Designing a minibinder for a DUF6296 family protein from Kitasatospora

Target sequence: MRDATRYAIAVRGPNGTTRTVIVHRTDRLGPAHEPVYEDTTGGFRFQINGSTAEVLVLPTGYGTAHPCLEAVPMP

Starting binder sequence: GEEEYSEEEYRAIRELLRLFDYIAGNLSDSSKVRERVSSFRRRFSSAKLSRSTRRLIEFLMRQLVLALEDDNREEVEEVVEDAKDALREILA

Structure prediction before any mutation:
Amino acid sequence: MRDATRYAIAVRGPNGTTRTVIVHRTDRLGPAHEPVYEDTTGGFRFQINGSTAEVLVLPTGYGTAHPCLEAVPMP
Amino acid sequence: GEEEYSEEEYRAIRELLRLFDYIAGNLSDSSKVRERVSSFRRRFSSAKLSRSTRRLIEFLMRQLVLALEDDNREEVEEVVEDAKDALREILA
Repeated sequence: MRDATRYAIAVRGPNGTTRTVIVHRTDRLGPAHEPVYEDTTGGFRFQINGSTAEVLVLPTGYGTAHPCLEAVPMP
Repeated sequence: GEEEYSEEEYRAIRELLRLFDYIAGNLSDSSKVRERVSSFRRRFSSAKLSRSTRRLIEFLMRQLVLALEDDNREEVEEVVEDAKDALREILA
């Protein structure tokens, strides 16, 4: 049961700038049994439910306090 | 239902990619950049696009507009590079 194979996610980066990260569906399931999405480097990892992304992994410098993020499907 | 990009949607995506390419090459000419952005926004507002495509374009444009308002060259460059990566994936 999938919404999309790809998403664009706005993530607050270092120094308060906003990054747009493109993530792709992986074969793994997250803690809530939802598909895990990653960028090409593996440094960004999310579990996505509808239009909301939950952070699983962020690169160094992105901080640790990230609530739900907006996730926009890429058709 | 079966979803595919329409010809008008592909055109809008290609135009948006060209806008970001233009911005990347003209960062020092803010008046031309702002003019080109405004032109795209007017054409985009009248385009017949699916809801998901409209959401994506609005999302990318929002990040760009915010970066331009901050007048921070590094932020604009980062926003542009990220947006181009997303659009290239759609067009690939």

Every structure and outcome here is a computed prediction, not a laboratory measurement.

1. Is predicted binding lower or higher after changing the binder's leucine 56 to methionine? Much lower, so the starting design remains the reference, the best design so far. Leu56, on helix 3, rests against the target's Val72 and Met74, whereas the variant cannot be placed on the target with confidence. Both side chains are hydrophobic, which suggests that shape matters here: branched leucine may fill a space that longer, more flexible methionine fits poorly.

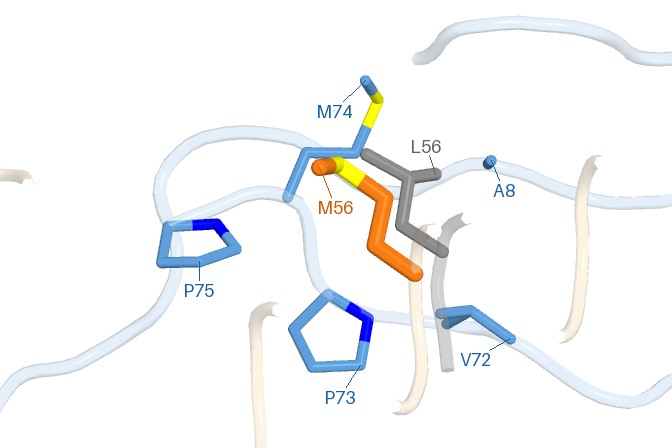
Leucine 56 to methionine near target Val72 and Met74, with the old side chain in gray, the new one in orange and target residues in blue. Dashes in these pictures mark polar contacts in a single prediction; the text follows the consensus of the predictions, so the two can differ.

2. Does changing glutamate 78 to valine weaken or strengthen the binder's modelled grip? It strengthens it, and this variant becomes the reference. On helix 4, Glu78 lies against the target's Arg19 without forming a salt bridge. Valine keeps that contact and adds the target's Thr17, so a compact nonpolar group may suit this strand surface better than an unpaired charge. Elsewhere, binder Arg55 gains a salt bridge to target Glu70, while binder Phe59 and Glu75 ease away from target Thr20 and Thr17, respectively.

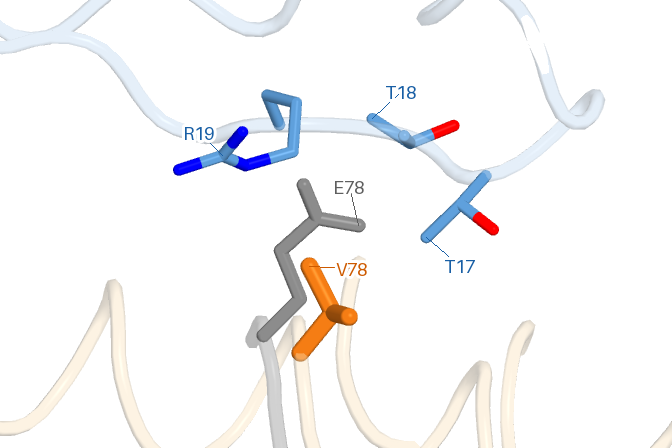
Glutamate 78 to valine, with target Thr17, Thr18 and Arg19.

3. With tyrosine 5 changed to leucine and isoleucine 90 to alanine, is the binder predicted to hold more tightly than the reference? No, about equally, and neither change is kept. In the binder's opening loop, Leu5 still touches the target's Pro75 but lacks tyrosine's hydrogen bond to its backbone. On helix 4, Ala90 trades the target's Met74 for Pro75. New contacts from binder Leu56 to target Pro75, and from binder Glu89 to target Arg6 and Ile22, may offset the losses.

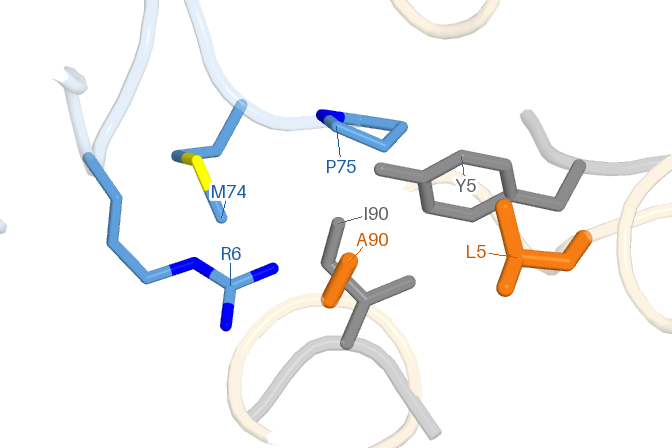
Tyrosine 5 to leucine and isoleucine 90 to alanine, with target Arg6, Met74 and Pro75.

4. Is the computed effect on affinity positive, negative or null when glutamine 63 goes to lysine, alanine 86 to proline and isoleucine 90 to glutamine? Strongly negative, and the reference stands. No reliable complex emerges. In the reference, Gln63 on helix 3 grazes the target's Ala10, Thr18 and Thr20, while Ala86 and Ile90 meet its Ile22 and Met74. Proline could disrupt helix 4, and the other changes bring charge or polarity near nonpolar groups, but their effects cannot be separated.

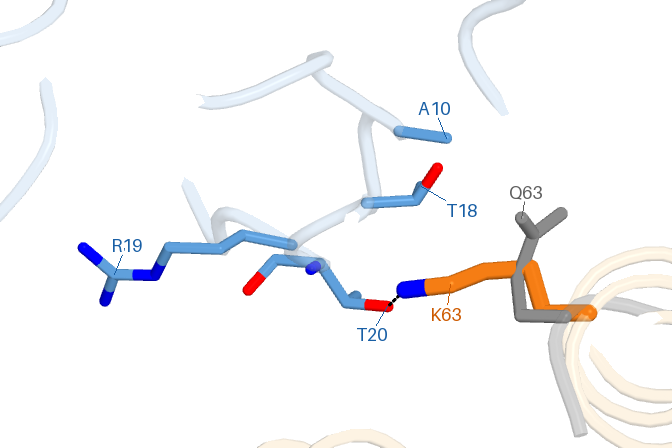
Glutamine 63 to lysine, with target Ala10, Thr18, Arg19 and Thr20.

5. What is the verdict on valine 79 to glutamate: tighter, looser or the same predicted binding? Looser, so valine stays. Val79, on helix 4, only brushes the target's Thr18, while glutamate makes a hydrogen bond to the target's Thr20. That bond probably fails to repay the cost of drawing a charged group partly out of water.

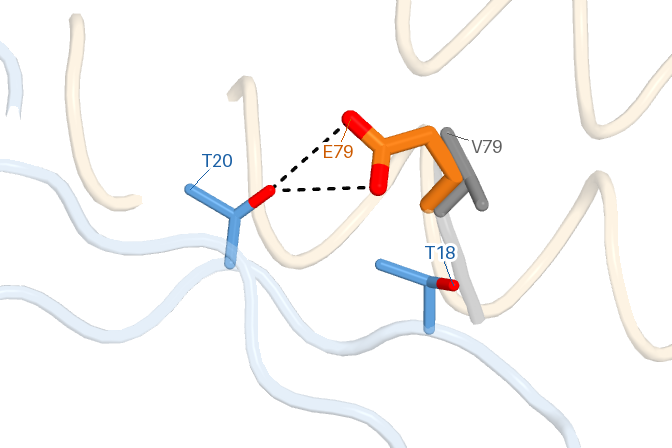
Valine 79 to glutamate, with target Thr18 and Thr20.

6. Is expected binding lower or higher after changing valine 78 to aspartate and alanine 86 to serine? Far lower, and both changes are discarded. The reference sets Val78 against the target's Thr17 and Arg19, and Ala86 against its Ile22; the variant has no dependable binding arrangement. Both changes make a nonpolar contact polar, and either could be responsible. Having an arginine nearby evidently does not guarantee that an added acid will help.

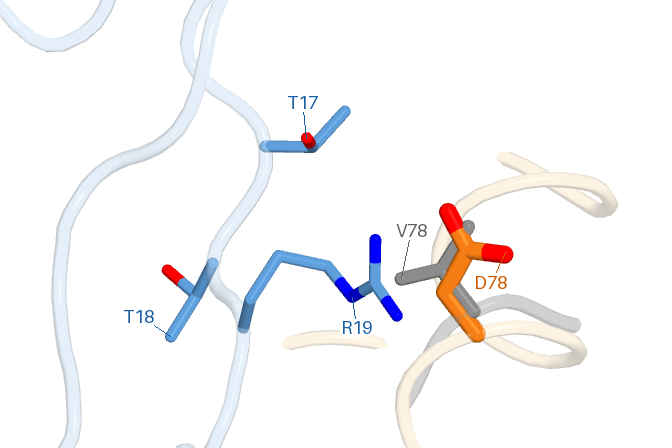
Valine 78 to aspartate, with target Thr17, Thr18 and Arg19.

7. Do serine 52 to valine, phenylalanine 59 to asparagine and alanine 86 to tyrosine together weaken or strengthen the predicted grip? They weaken it greatly, leaving the reference in place. The variant's position on the target is uncertain. On helix 3, Ser52 only skims the target's Pro73 and Pro75, but Phe59 spreads across its Ala8, Ile9, Ala10 and Val72. Small, polar asparagine is unlikely to cover that patch, and tyrosine at 86 may crowd the target's Ile22, though neither is tested alone.

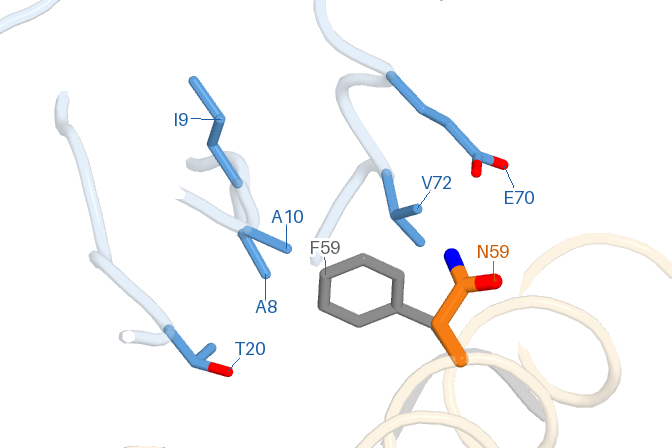
Phenylalanine 59 to asparagine, with the variant laid onto the earlier design's pose beside target Ala8, Ile9, Ala10 and Val72.

8. Does the variant with leucine 60 to glutamine and glutamate 89 to valine bind more tightly than the reference in the prediction? No, much more weakly, and it is set aside. Glu89, on helix 4, forms a salt bridge with the target's Arg6 and a hydrogen bond with its His24. Valine merely leans on Arg6. On helix 3, Gln60 loses leucine's faint contact with the target's Thr20, which binder Phe59 now touches. The lost polar bonds are a plausible cause, but replacing Leu60 might also unsettle the binder's own fold.

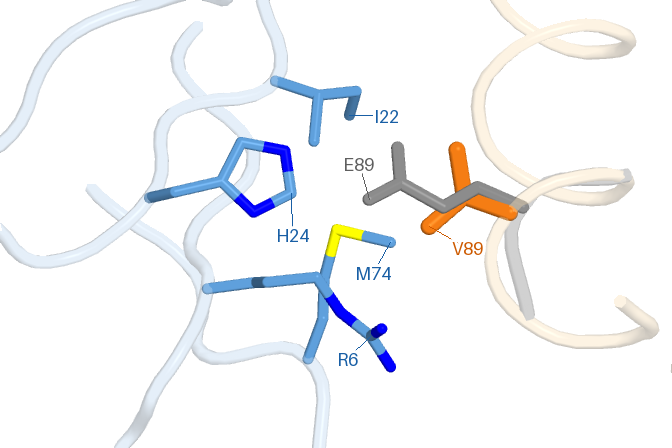
Glutamate 89 to valine, with target Arg6, Ile22, His24 and Met74.

9. Is the modelled effect of tyrosine 5 to isoleucine plus glutamate 75 to lysine positive, negative or null for affinity? Positive, and both changes enter the reference. Ile5 stays against the target's Pro75 without tyrosine's hydrogen bond, and binder Leu56 and Ile90 now reach that proline too. On helix 4, Lys75 lies against the target's Gly16, where glutamate only grazed its Thr17. Binder Val78 loses touch with target Arg19. Closer nonpolar packing around Pro75 may explain the gain, but the credit belongs to the pair.

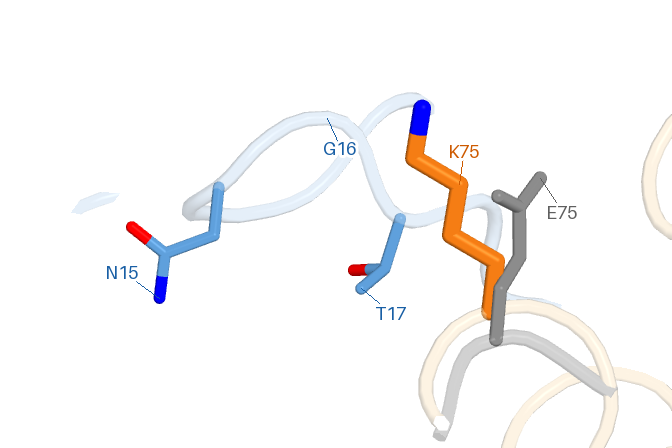
Glutamate 75 to lysine, with target Asn15, Gly16 and Thr17.

10. Does isoleucine 90 to serine give tighter, looser or the same computed binding? Looser, so isoleucine remains. Ile90 covers the target's Met74 and Pro75, while serine reaches only Pro75. Binder Glu89 also loses its packing against target Arg6 and its hydrogen bond to target His24. Alanine gives up Met74 in step 3 without a net penalty, albeit alongside another change, so serine's polarity or the disturbance next door may matter more than size.

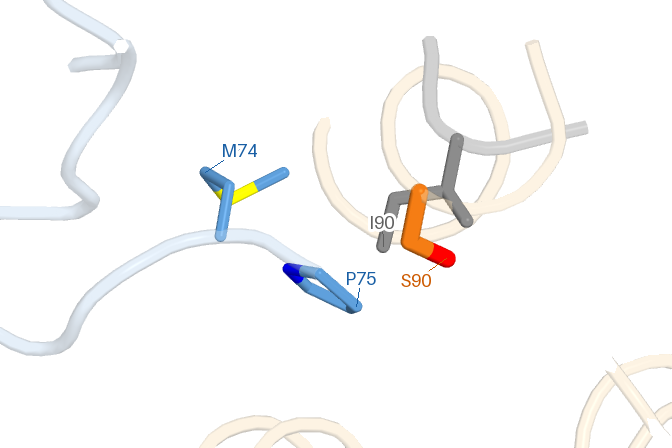
Isoleucine 90 to serine, with target Met74 and Pro75.

11. Is predicted binding lower or higher after changing aspartate 82 to leucine? Much lower, and the reference is unchanged. From helix 4, Asp82 lies against the target's Arg19 and Thr20, forming a salt bridge with the arginine and a hydrogen bond with the threonine's backbone. Leucine can make neither bond, and no trustworthy complex is found. This single change points to Asp82 as an anchor on the target's strand.

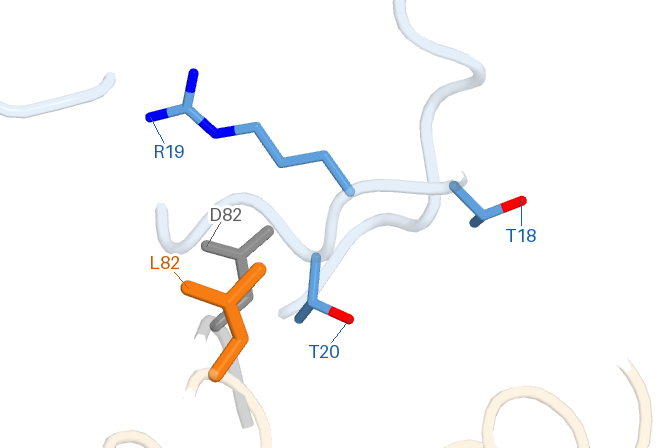
Aspartate 82 to leucine, with target Thr18, Arg19 and Thr20.

12. Do glutamine 63 to tyrosine and valine 79 to methionine weaken or strengthen the expected grip? Neither; it is essentially unchanged, and the pair is not adopted. Tyr63 turns glutamine's glancing contacts with the target's Ala10 and Thr18 into firm packing and adds a hydrogen bond to its Glu70. Met79 only brushes the target's Thr18 and Thr20. Binder Glu74 gains contact with target Thr17, while binder Glu89 packs less against target Arg6. The contacts do not show why these additions bring no benefit.

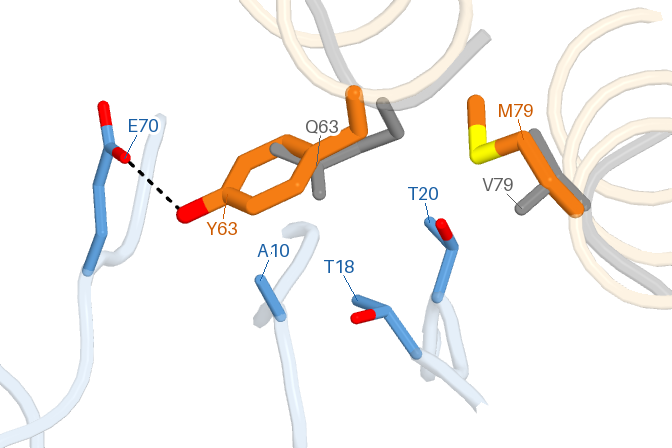
Glutamine 63 to tyrosine and valine 79 to methionine, with target Ala10, Thr18, Thr20 and Glu70.

13. With glutamate 2 to alanine, arginine 62 to alanine and glutamate 89 to histidine, is binding predicted to be tighter than in the reference? No, it is weaker, and all three are dropped. Binder position 2, in the opening loop, has no lasting target contact either way. Ala62, on helix 3, loses arginine's salt bridge to the target's Glu70. His89 touches the target's Ile22 and has a backbone hydrogen bond with its Arg6, but gives up glutamate's salt bridge to Arg6 and bond to His24. The lost charge pairs probably account for the decline, in unknown proportions.

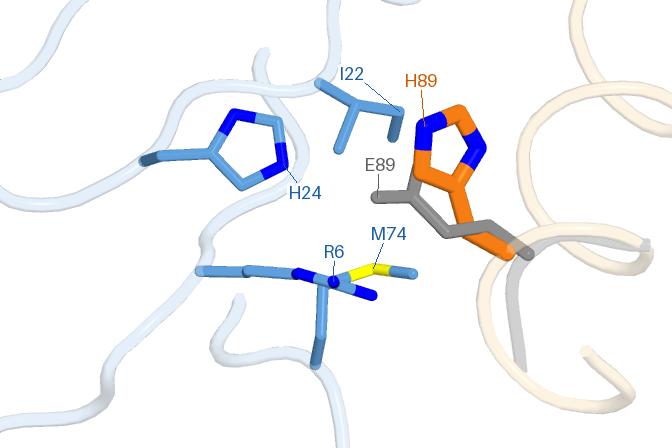
Glutamate 89 to histidine, with target Arg6, Ile22, His24 and Met74.

14. Is the computed effect on affinity of valine 78 to histidine with aspartate 82 to glutamine positive, negative or null? Strongly negative, so neither is carried forward. The variant lacks a convincing placement on the target. Histidine is bulkier and more polar than the valine resting on the target's Thr17. Glutamine can form hydrogen bonds, but lacks the charge that pairs Asp82 with the target's Arg19. That loss would fit step 11, although histidine may contribute.

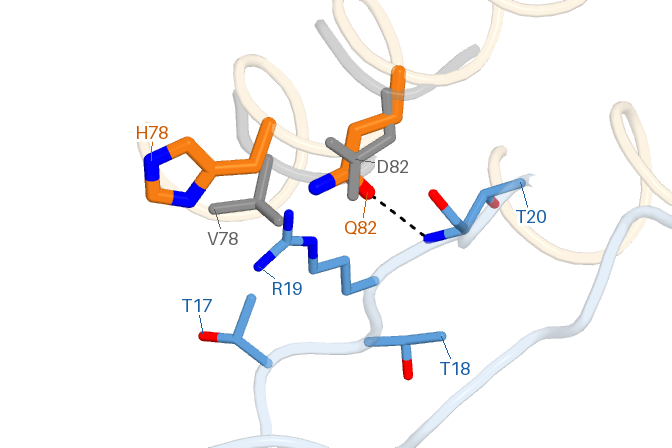
Valine 78 to histidine and aspartate 82 to glutamine, with target Thr17, Arg19 and Thr20.

15. What is the verdict on serine 52 to valine, glutamine 63 to leucine and aspartate 85 to glutamate: tighter, looser or the same modelled binding? Tighter, and all three join the reference. Val52 sits firmly against the target's Pro73 and Pro75, which serine hardly reaches. Leu63 settles on the target's Ala10 in place of glutamine's light contacts. Binder position 85, on helix 4, makes no consistent target contact with either acid. The added hydrophobic packing is the likely benefit, though no change is isolated, and it suggests that Val52 is not the culprit in step 7.

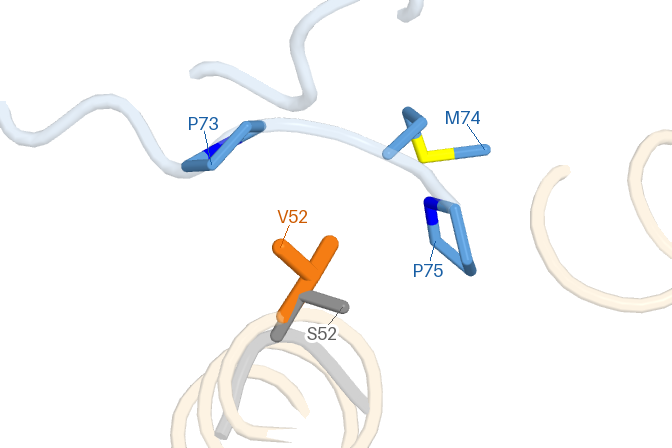
Serine 52 to valine, with target Pro73, Met74 and Pro75.

16. Is predicted binding lower or higher after valine 52 to isoleucine, aspartate 82 to glutamine and isoleucine 90 to valine? Far lower, and the reference holds. Ile52 adds the target's Met74 to its proline contacts, while Val90 loses Met74. Gln82 still touches the target's Arg19, but both the salt bridge and the bond to the target's Thr20 backbone vanish. Binder Leu56 and Lys75 lose target Pro75 and Gly16, respectively, while binder Glu89 gains a backbone hydrogen bond with target Arg6. Given steps 11 and 14, losing Asp82 is the likeliest cause.

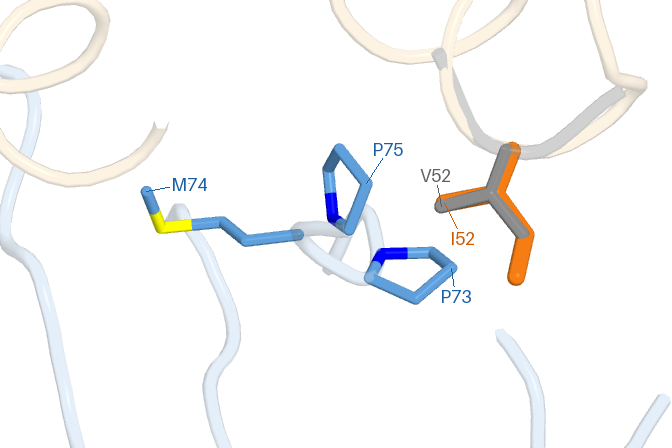
Valine 52 to isoleucine, with target Pro73, Met74 and Pro75.

The best design overall comes from step 15. It carries Ile5, Val52, Leu63, Lys75, Val78 and Glu85, has a confidently modelled interface, and is predicted to bind far better than the starting design.

Final binder sequence: GEEEISEEEYRAIRELLRLFDYIAGNLSDSSKVRERVSSFRRRFSSAKLSRVTRRLIEFLMRLLVLALEDDNREKVEVVVEDAKEALREILA

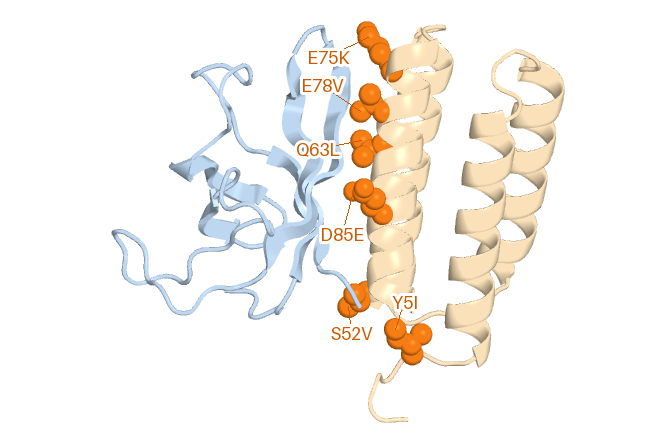
The whole final complex, with the target in pale blue, the binder in pale orange and side chains that differ from the start as orange spheres.

The predictions favor a binder that lays helices 3 and 4 across the target's strands, combining hydrophobic packing with well-placed charges. On the hydrophobic side, binder Phe59 and Leu63 cover the target's patch around Ala10, with Phe59 extending to Val72. Binder Ile5, Val52, Leu56 and Ile90 gather around the target's Pro73, Met74 and Pro75. Compact nonpolar side chains are favored at binder position 78, facing target Thr17, and apparently at 86, facing target Ile22.

Among the charges, the evidence is strongest for binder Asp82, which engages the target's Arg19 and Thr20 backbone. The predictions also favor keeping binder Glu89 opposite target Arg6 and His24, and binder Arg62 opposite target Glu70, though these are only altered alongside other changes.

The clearest things to avoid in the binder are leucine at 82, methionine at 56, glutamate at 79 and serine at 90, each of which lowers predicted binding on its own. Grouped changes also caution against glutamine at 82, a small polar residue at 59, and proline, bulk or polarity at 86. An extra hydrogen bond is no assurance of a predicted gain, whereas nonpolar contacts added with the charge pairs intact accompany each improvement.